The starting design was a 68-residue helical minibinder modelled against a phage portal protein from Paenibacillaceae, or possibly one domain of it. All structures and binding outcomes described here came from prediction, and none was measured.

Target sequence: MIHTAKNLIETILRTGGIKQTFRDEDAFDRVRTSPSAIILTAREKLEPDHRKAAKFENAGRRYLRTKRFRRITPIEVTIFDRDEEKVDDWIRLLLAELPDGIDDGQGNYTPLRPKEIEWIPDQKDRAAATVFIEFEWGIYTDRELGKIEQVQVNNITVEETSP

Starting binder sequence: SPRLAALRRELAALQAEIAEILRQIREINAQGESEENEMKLAALRMQYVMTKRKIREVQEDIEDVLAQ

Computed backbone of the complex, before any changes:
């Protein structure tokens, strides 16, 4: 999922015209011309979340999905250009094209939330800013209903909670 | 708290590092354009971004200690 989020952001920037878009620190020597961008992941957070559950069917079998953890991945997108107006134009393009979330192919919705923009001080002939994007997703366990004895299944309570 | 004092010392050191990075950027900008200066500026801007990220992580750790 993290690679999918970073690839989406990279694709937006490259398609929009920032051909020098990189995804790791090893690309530092490549950030030499304008425009350019670097997409980094910051320290993640895990929060236990055992109370959200859903029922679904797949291939005629019924399942109970439990969200084990809420996972929050900060993504930092630093954009460089010749002046603030150009960097602001790139920020506006990124934010306009960014989807509200990523479909994980399993019916789970994983929002992408822009949070903050921080400008790097020093505006002589250069400008740079970091866009902070929060990627929220989940760690899930799917348990087949009916594979467990009826008494054990009765210990599984379906809690109605839908974000 | 020894943990909190250590974190506050680390934060102060990182903040001093930011100030030095900004001073070097301003000094290079005063020298005008050259290929060498472009390379130096690129490296310094990345150091700025990475140091600011570390500052945010230390600030989170301080908040966590204070919430205990």
């Amino acid at each position: 999922m993290i690679h999918t989020a970073k690839n989406l952001i990279e694709t937006i920037l490259r398609t929009g015209g920032i051909k020098q878009t990189f995804r790791d620190e090893d690309a530092f020597d490549r950030v030499r011309t304008s425009p350019s961008a670097i997409i980094l992941t910051a320290r993640e957070k895990l929060e236990p979340d055992h109370r959200k559950a859903a029922k679904f069917e797949n291939a005629g079998r019924r399942y109970l999905r439990t969200k084990r953890f809420r996972r929050i991945t900060p993504i930092e997108v630093t954009i460089f250009d010749r002046d603030e107006e150009k960097v602001d134009d790139w920020i506006r393009l990124l934010l306009a094209e960014l989807p509200d979330g990523i479909d994980d192919g399993q019916g789970n919705y994983t929002p992408l939330r822009p949070k903050e923009i921080e400008w790097i001080p020093d505006q002589k002939d250069r400008a740079a800013a970091t866009v902070f994007i929060e990627f929220e997703w989940g760690i899930y366990t799917d348990r087949e209903l009916g594979k467990i004895e009826q008494v054990q299944v009765n210990n599984i309570t379906v809690e109605e909670t839908s974000p | 708290s020894p943990r909190l004092a250590a974190l506050r010392r680390e934060l102060a050191a990182l903040q001093a590092e930011i100030a030095e990075i900004l001073r070097q950027i301003r000094e290079i900008n005063a020298q005008g354009e050259s290929e060498e200066n472009e390379m130096k500026l690129a490296a310094l801007r990345m150091q700025y971004v990475m140091t600011k990220r570390k500052i945010r992580e230390v600030q989170e750790d301080i908040e966590d200690v204070l919430a205990q």

The binder's second helix made most of the contacts. Its Met46 rested on target Phe28 and Ile38, and its Tyr48 on target Ile120 and Pro121. Farther along, binder Lys52 and Arg56 paired with target glutamates, Arg53 hydrogen-bonded to the target backbone, and Glu57, Glu60 and Asp61 gathered around target Arg43. From the first helix, Leu22 and Asn29 reached the target loop carrying Pro121 and Lys124.

## Variant 1

Tyrosine in place of Val49, with glutamine in place of Glu57, was predicted to be severely damaging. In the parent, Val49 had grazed target Thr78 and Ile120, while Glu57 lay against target Arg43 and shared a backbone hydrogen bond with it. The variant could not be placed reliably on the target. The large ring may not have fitted, but the two changes could not be separated.

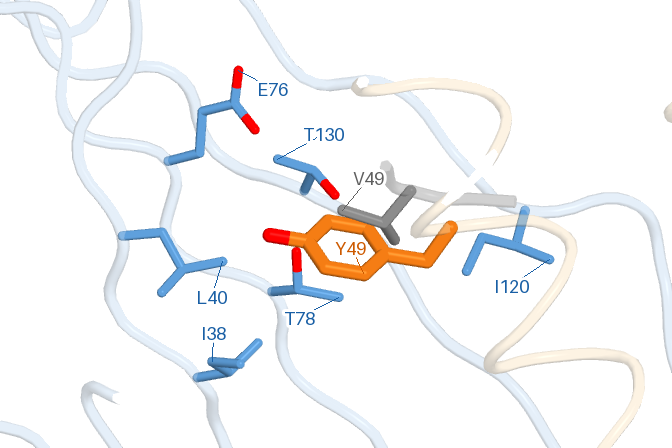
Tyrosine (orange) in place of binder Val49 (gray), with target residues including Thr78 and Ile120 in blue. The close-ups each come from a single predicted structure, whose polar contacts are dashed; the description keeps to bonds found in a majority of the models.

## Variant 2

With histidine in place of Met50 and glutamate in place of Asp61, the predicted effect was strongly negative. Met50 had leaned on target Glu25, and Asp61 had formed a salt bridge with target Arg43. No dependable complex emerged, leaving it unclear whether the rigid ring or the longer acid was the problem.

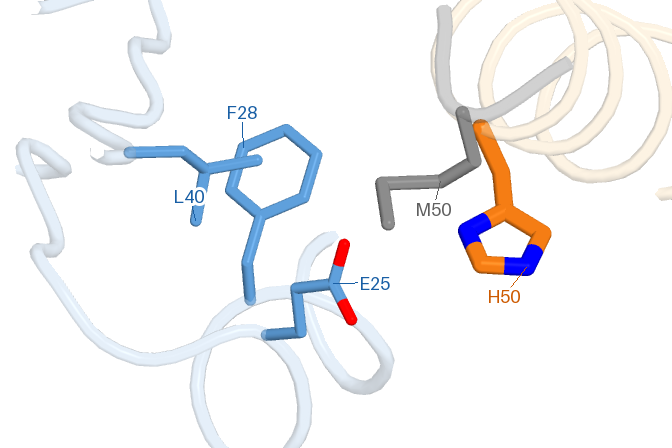
Histidine in place of binder Met50, shown with target Glu25, Phe28 and Leu40.

## Variant 3

Asparagine in place of Glu33 and arginine in place of Tyr48 were together predicted to be highly damaging. Glu33 had sat near the like charge of target Asp125, and Tyr48 had covered target Ile120 and Pro121. The variant's position was too uncertain to interpret, though a charged side chain would plausibly suit that nonpolar patch poorly.

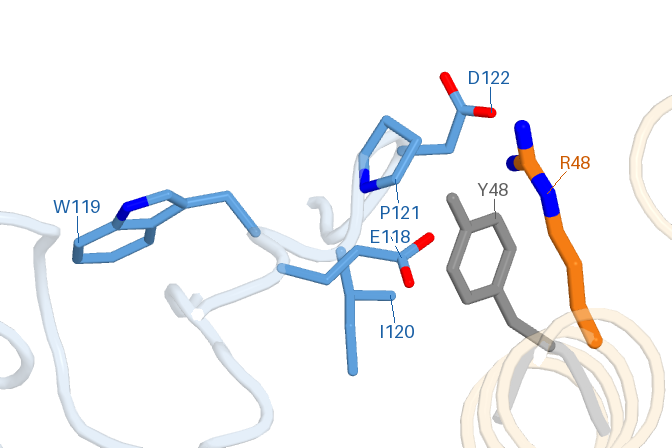
Arginine in place of binder Tyr48, shown with target Glu118, Ile120 and Pro121.

## Variant 4

Tryptophan in place of Tyr48, combined with leucine in place of Arg53, had a large negative predicted effect. Tryptophan kept the contact with target Ile120 but lost Pro121. Leucine met target Leu40 and Ala42, but could not supply arginine's hydrogen bond to the backbone of target Thr41. These losses apparently outweighed a new salt bridge between binder Arg56 and target Glu116.

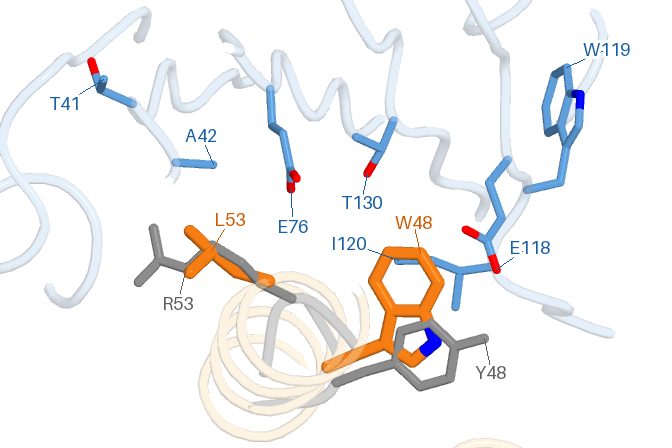
Leucine in place of binder Arg53 and tryptophan in place of Tyr48, shown with target Thr41, Ala42 and Ile120.

## Variant 5

This variant carried alanine in place of Arg53 and valine in place of Glu60, and was predicted to be severely damaging. The changes removed the groups that had bonded to target Thr41 and formed salt bridges with target Arg43 and Lys45. With no trustworthy arrangement to inspect, neither loss could be singled out.

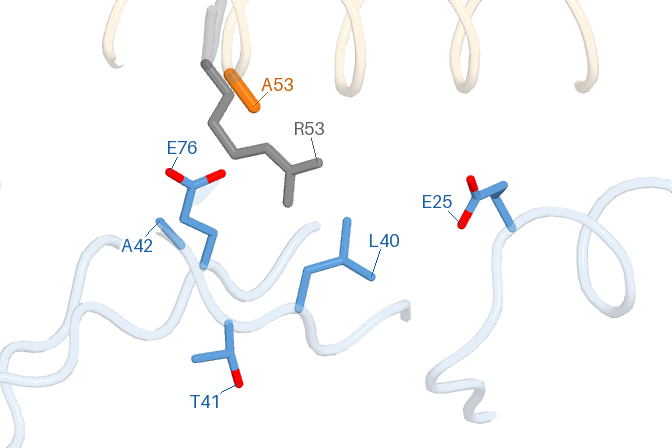
Alanine in place of binder Arg53, shown with target Leu40, Thr41 and Glu76.

## Variant 6

For histidine in place of Arg53 and aspartate in place of Glu60, the predicted effect was negative. Histidine touched target Ala42 and hydrogen-bonded to target Glu76 instead of Thr41. The shorter aspartate scarcely reached target Arg43, although binder Asp64 took up a salt bridge there and binder Met50 met target Leu40. Keeping a hydrogen-bonding side chain at position 53 may have limited the damage.

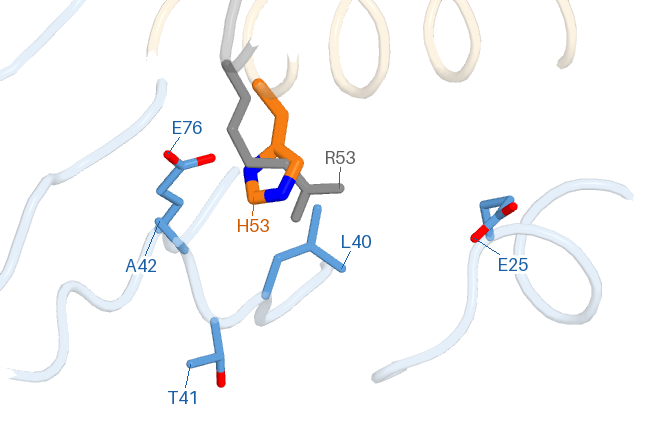
Histidine in place of binder Arg53, shown with target Thr41, Ala42 and Glu76.

## Variant 7

Valine in place of Met46 and serine in place of Val49 were predicted to be very damaging. Met46 had spanned target Phe28 and Ile38, with Val49 at the edge of target Thr78 and Ile120. The variant found no convincing placement. Both changes reduced the nonpolar surface in the middle of the helix, a possible cause.

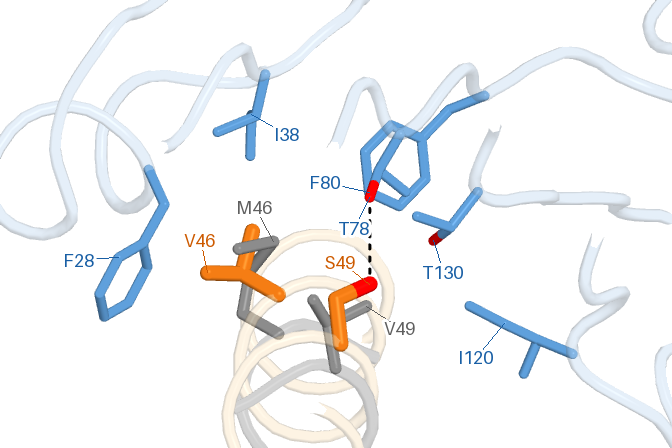
Valine in place of binder Met46 and serine in place of Val49, shown with target Phe28, Ile38, Thr78 and Ile120.

## Variant 8

Glutamine in place of Glu38, together with leucine in place of Val49, gave a negative predicted effect. Leucine made fuller contact than valine had, reaching target Phe28 and Ile120, and binder Tyr48 gained a hydrogen bond to target Glu118. However, neutral glutamine gave up the salt bridge to target Arg126, and binder Arg45 came away from target Phe80. The lost charge pair may have mattered more than the added packing.

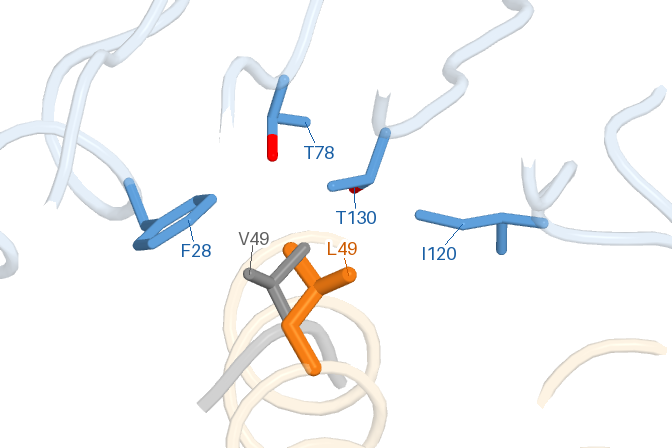
Leucine in place of binder Val49, shown with target Phe28, Thr78 and Ile120.

## Variant 9

The pairing of asparagine in place of Met46 with tyrosine in place of Glu57 was predicted to be damaging. Asparagine still touched target Phe28 and hydrogen-bonded to its backbone, but fell short of target Ile38. Tyrosine stayed against target Arg43 without the earlier backbone hydrogen bond. A short amide was probably a poor substitute for methionine on this hydrophobic surface.

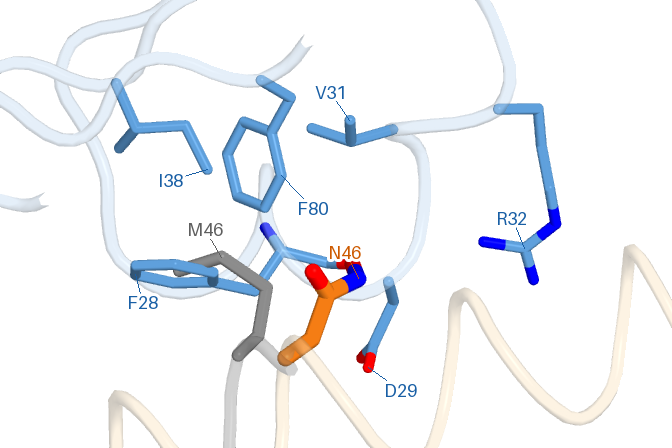
Asparagine in place of binder Met46, shown with target Phe28, Ile38 and Phe80.

## Variant 10

With isoleucine in place of Ala42 and tryptophan in place of Val49, the predicted effect was sharply negative. Both original residues had only brushed the target, Ala42 at target Val31 and Val49 at target Thr78 and Ile120. No reliable binding mode was found. As with the earlier tyrosine, crowding at position 49 was a reasonable but unproven explanation.

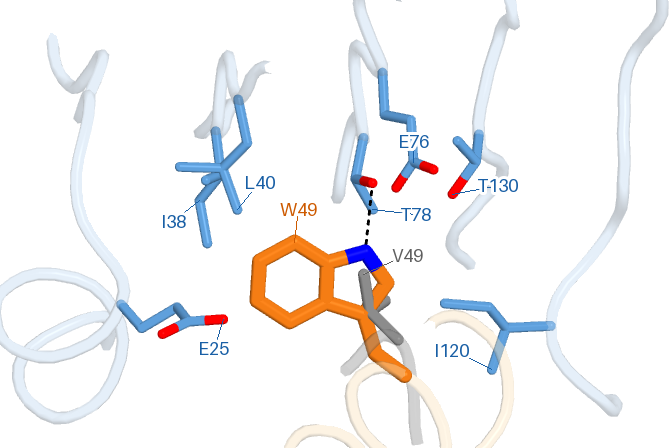
Tryptophan in place of binder Val49, shown with target Ile38, Leu40, Thr78 and Ile120.

## Variant 11

Alanine in place of Arg45 and glutamine in place of Glu60 were predicted to be advantageous. Arg45 had touched target Phe80 while holding its positive charge close to target Arg126. Alanine kept the Phe80 contact and presumably relieved the repulsion. Glutamine traded the salt bridges with target Arg43 and Lys45 for simple packing against Arg43, which now paired with binder Asp64. Binder Arg26 and Asn29 also gained contacts with target Asp122. Neither change was tested alone, and both were carried into the new parent.

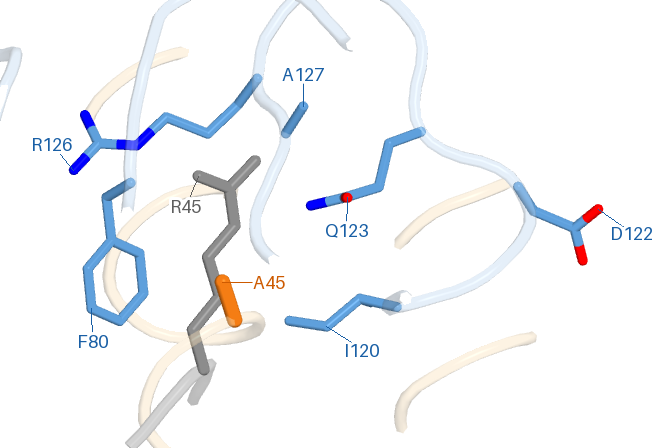
Alanine in place of binder Arg45, shown with target Phe80, Asp122 and Arg126.

## Variant 12

Methionine in place of Ile25, with tyrosine in place of Ala43, was predicted to be tolerated, with no clear gain or loss. Like isoleucine, methionine only skimmed target Ile120 and Asp122. Tyrosine just reached target Asp29, where alanine had made no steady contact. Binder Met46 gained packing on target Ile38, while salt bridges to target Glu25 and Arg43 disappeared. The parent was kept.

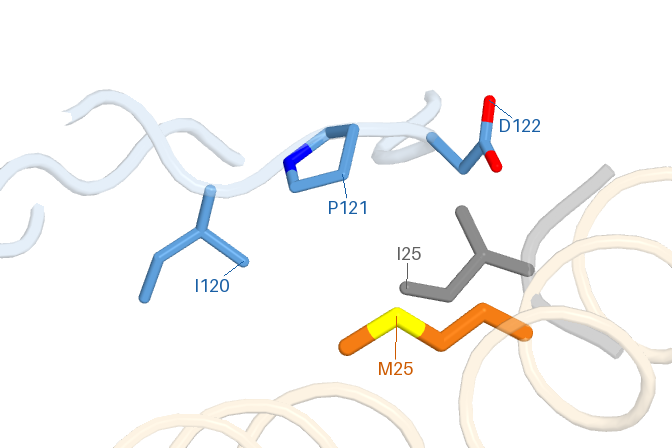
Methionine in place of binder Ile25, shown with target Ile120, Pro121 and Asp122.

## Variant 13

When methionine in place of Ile25 was paired with leucine in place of Ala42, the predicted effect was positive. Alanine had hardly touched target Arg126, whereas leucine nestled among target Phe28, Arg32, Thr33 and Phe80. Methionine now settled against target Ile120, although binder Arg26 and Asn29 lost their contacts with target Asp122. Since methionine had brought no gain in its previous pairing, leucine filling a partly aromatic hollow seemed the likelier cause, though it was not isolated. This variant became the parent.

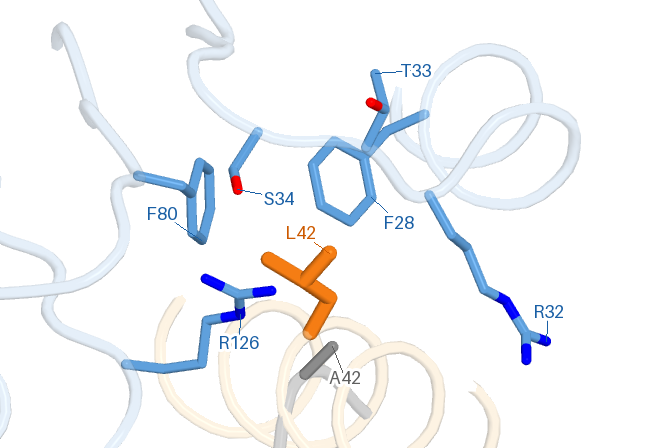
Leucine in place of binder Ala42, shown with target Phe28, Arg32, Thr33 and Phe80.

## Variant 14

Glycine in place of Met46 and glutamine in place of Met50 had a strongly negative predicted effect. Met46 had contacted target Glu25, Phe28, Ile38 and Phe80, and glycine left only faint contact with the two rings. Position 50 shifted from target Glu25 to Phe28, a residue that binder Leu42 no longer reached. Glycine probably left a gap in the interface and may also have weakened the helix.

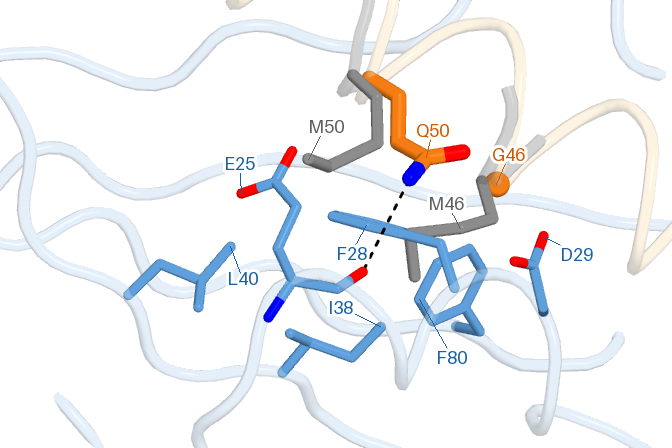
Glycine in place of binder Met46 and glutamine in place of Met50, shown with target Glu25, Phe28, Ile38 and Phe80.

## Variant 15

For serine in place of Glu57 and leucine in place of Gln60, the predicted effect was about neutral. In this parent, both positions made only glancing contact with target Arg43. Serine hydrogen-bonded to it and leucine lay against it, yet the added contacts brought no clear benefit, perhaps because a loop arginine can adapt to many partners. Neither change was kept.

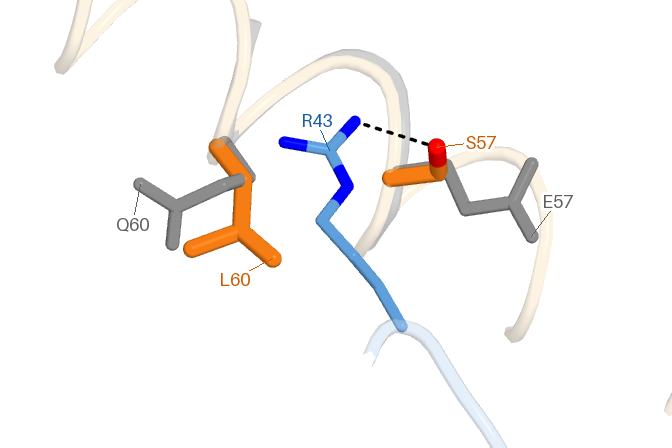
Serine in place of binder Glu57 and leucine in place of Gln60, shown with target Arg43.

## Variant 16

Tyrosine in place of Ala43, alongside glycine in place of Met46, was predicted to be damaging. Position 43 exchanged a marginal contact with target Arg32 for one with target Asp29, to which binder Gln47 now hydrogen-bonded. Glycine again gave up methionine's broad packing, and binder Leu42 again lost target Phe28. Because the tyrosine had been tolerated in an earlier pairing, glycine was the more likely culprit.

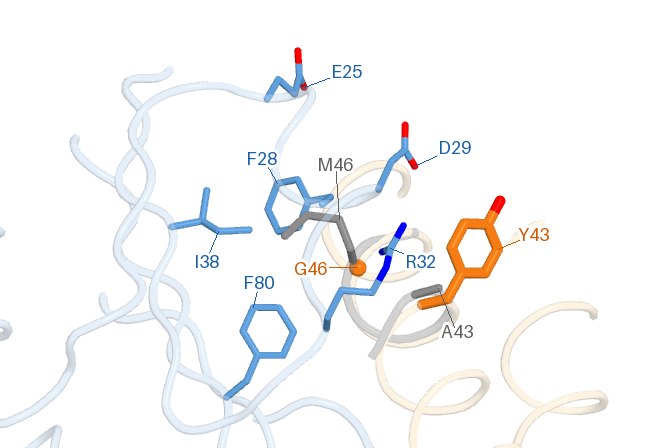
Glycine in place of binder Met46 and tyrosine in place of Ala43, shown with target Phe28, Asp29, Arg32 and Ile38.

## Variant 17

This variant had leucine in place of Tyr48 and aspartate in place of Gln60, and its predicted effect was heavily negative. Leucine held target Ile120 but lost Pro121, as tryptophan had. Packing also fell away between binder Met25 and target Ile120, and between binder Leu42 and target Phe28. Aspartate, like glutamine, hardly met target Arg43, so suspicion fell mainly on the loss of tyrosine.

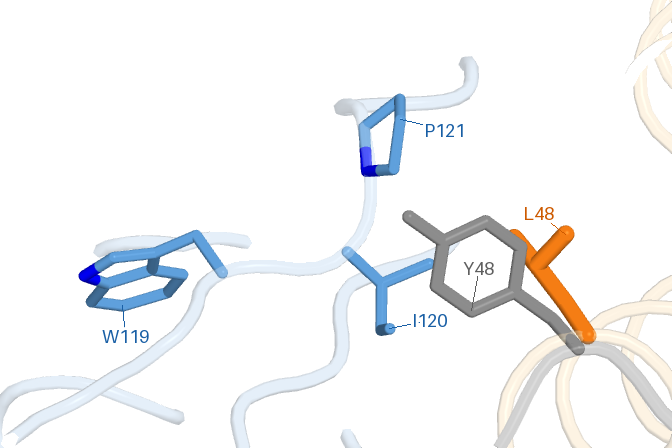
Leucine in place of binder Tyr48, shown with target Trp119, Ile120 and Pro121.

## Variant 18

Lysine in place of Glu38 and glutamine in place of Arg56 were predicted to be severely damaging. Lysine replaced the acidic partner of target Arg126 with a like charge and made little contact. Glutamine stayed against target Phe132 but lost the salt bridges to target Glu76 and Glu118. Binder Leu42 and Met46 also lost some packing. Broken charge pairing on both sides of the hydrophobic centre was the probable cause.

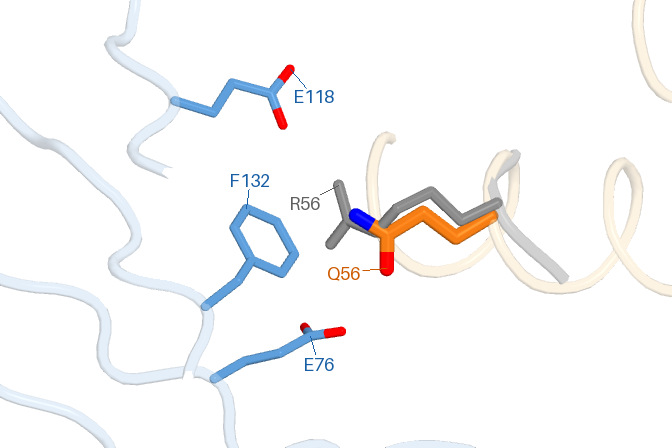
Glutamine in place of binder Arg56, shown with target Glu76, Glu118 and Phe132.

## The resulting design

The best design was variant 13, predicted to be strongly advantageous relative to the start. It carried methionine in place of Ile25, leucine in place of Ala42, alanine in place of Arg45 and glutamine in place of Glu60, and its interface was modelled with confidence.

Final binder sequence: SPRLAALRRELAALQAEIAEILRQMREINAQGESEENEMKLLALAMQYVMTKRKIREVQQDIEDVLAQ

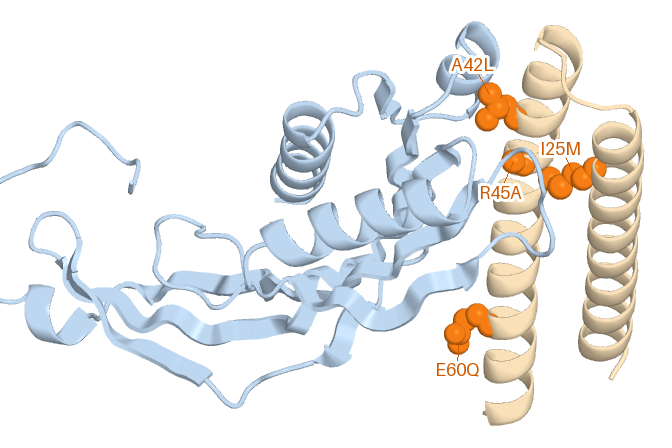
The whole final complex, with the target pale blue, the binder pale orange and the side chains that differ from the start as orange spheres.

## What the predictions favored

Because changes came in pairs, preferences at single positions remained inferences. The predictions favored a hydrophobic centre on the second helix, with sizeable nonpolar side chains, Leu42 and Met46, covering target Phe28 and Phe80. Beside them they favored a small, uncharged residue at binder position 45 and a compact valine at 49. Of the residues tried at binder position 48, only tyrosine was seen to span target Ile120 and Pro121, a patch also met by binder Met25 and Leu22.

Around this centre, the predictions favored complementary charges: binder Glu38 against target Arg126, binder Arg56 against target Glu76 and Glu118, and binder Arg53 reaching both target Glu76 and the backbone of Thr41. Binder positions 57 and 60 did not appear to need acids, despite facing target Arg43.

The features to avoid, as judged by these predictions, were positive charge near target Arg126, short side chains or glycine at binder position 46, aromatic rings at 49, and replacement of binder Tyr48, Arg53 or Arg56.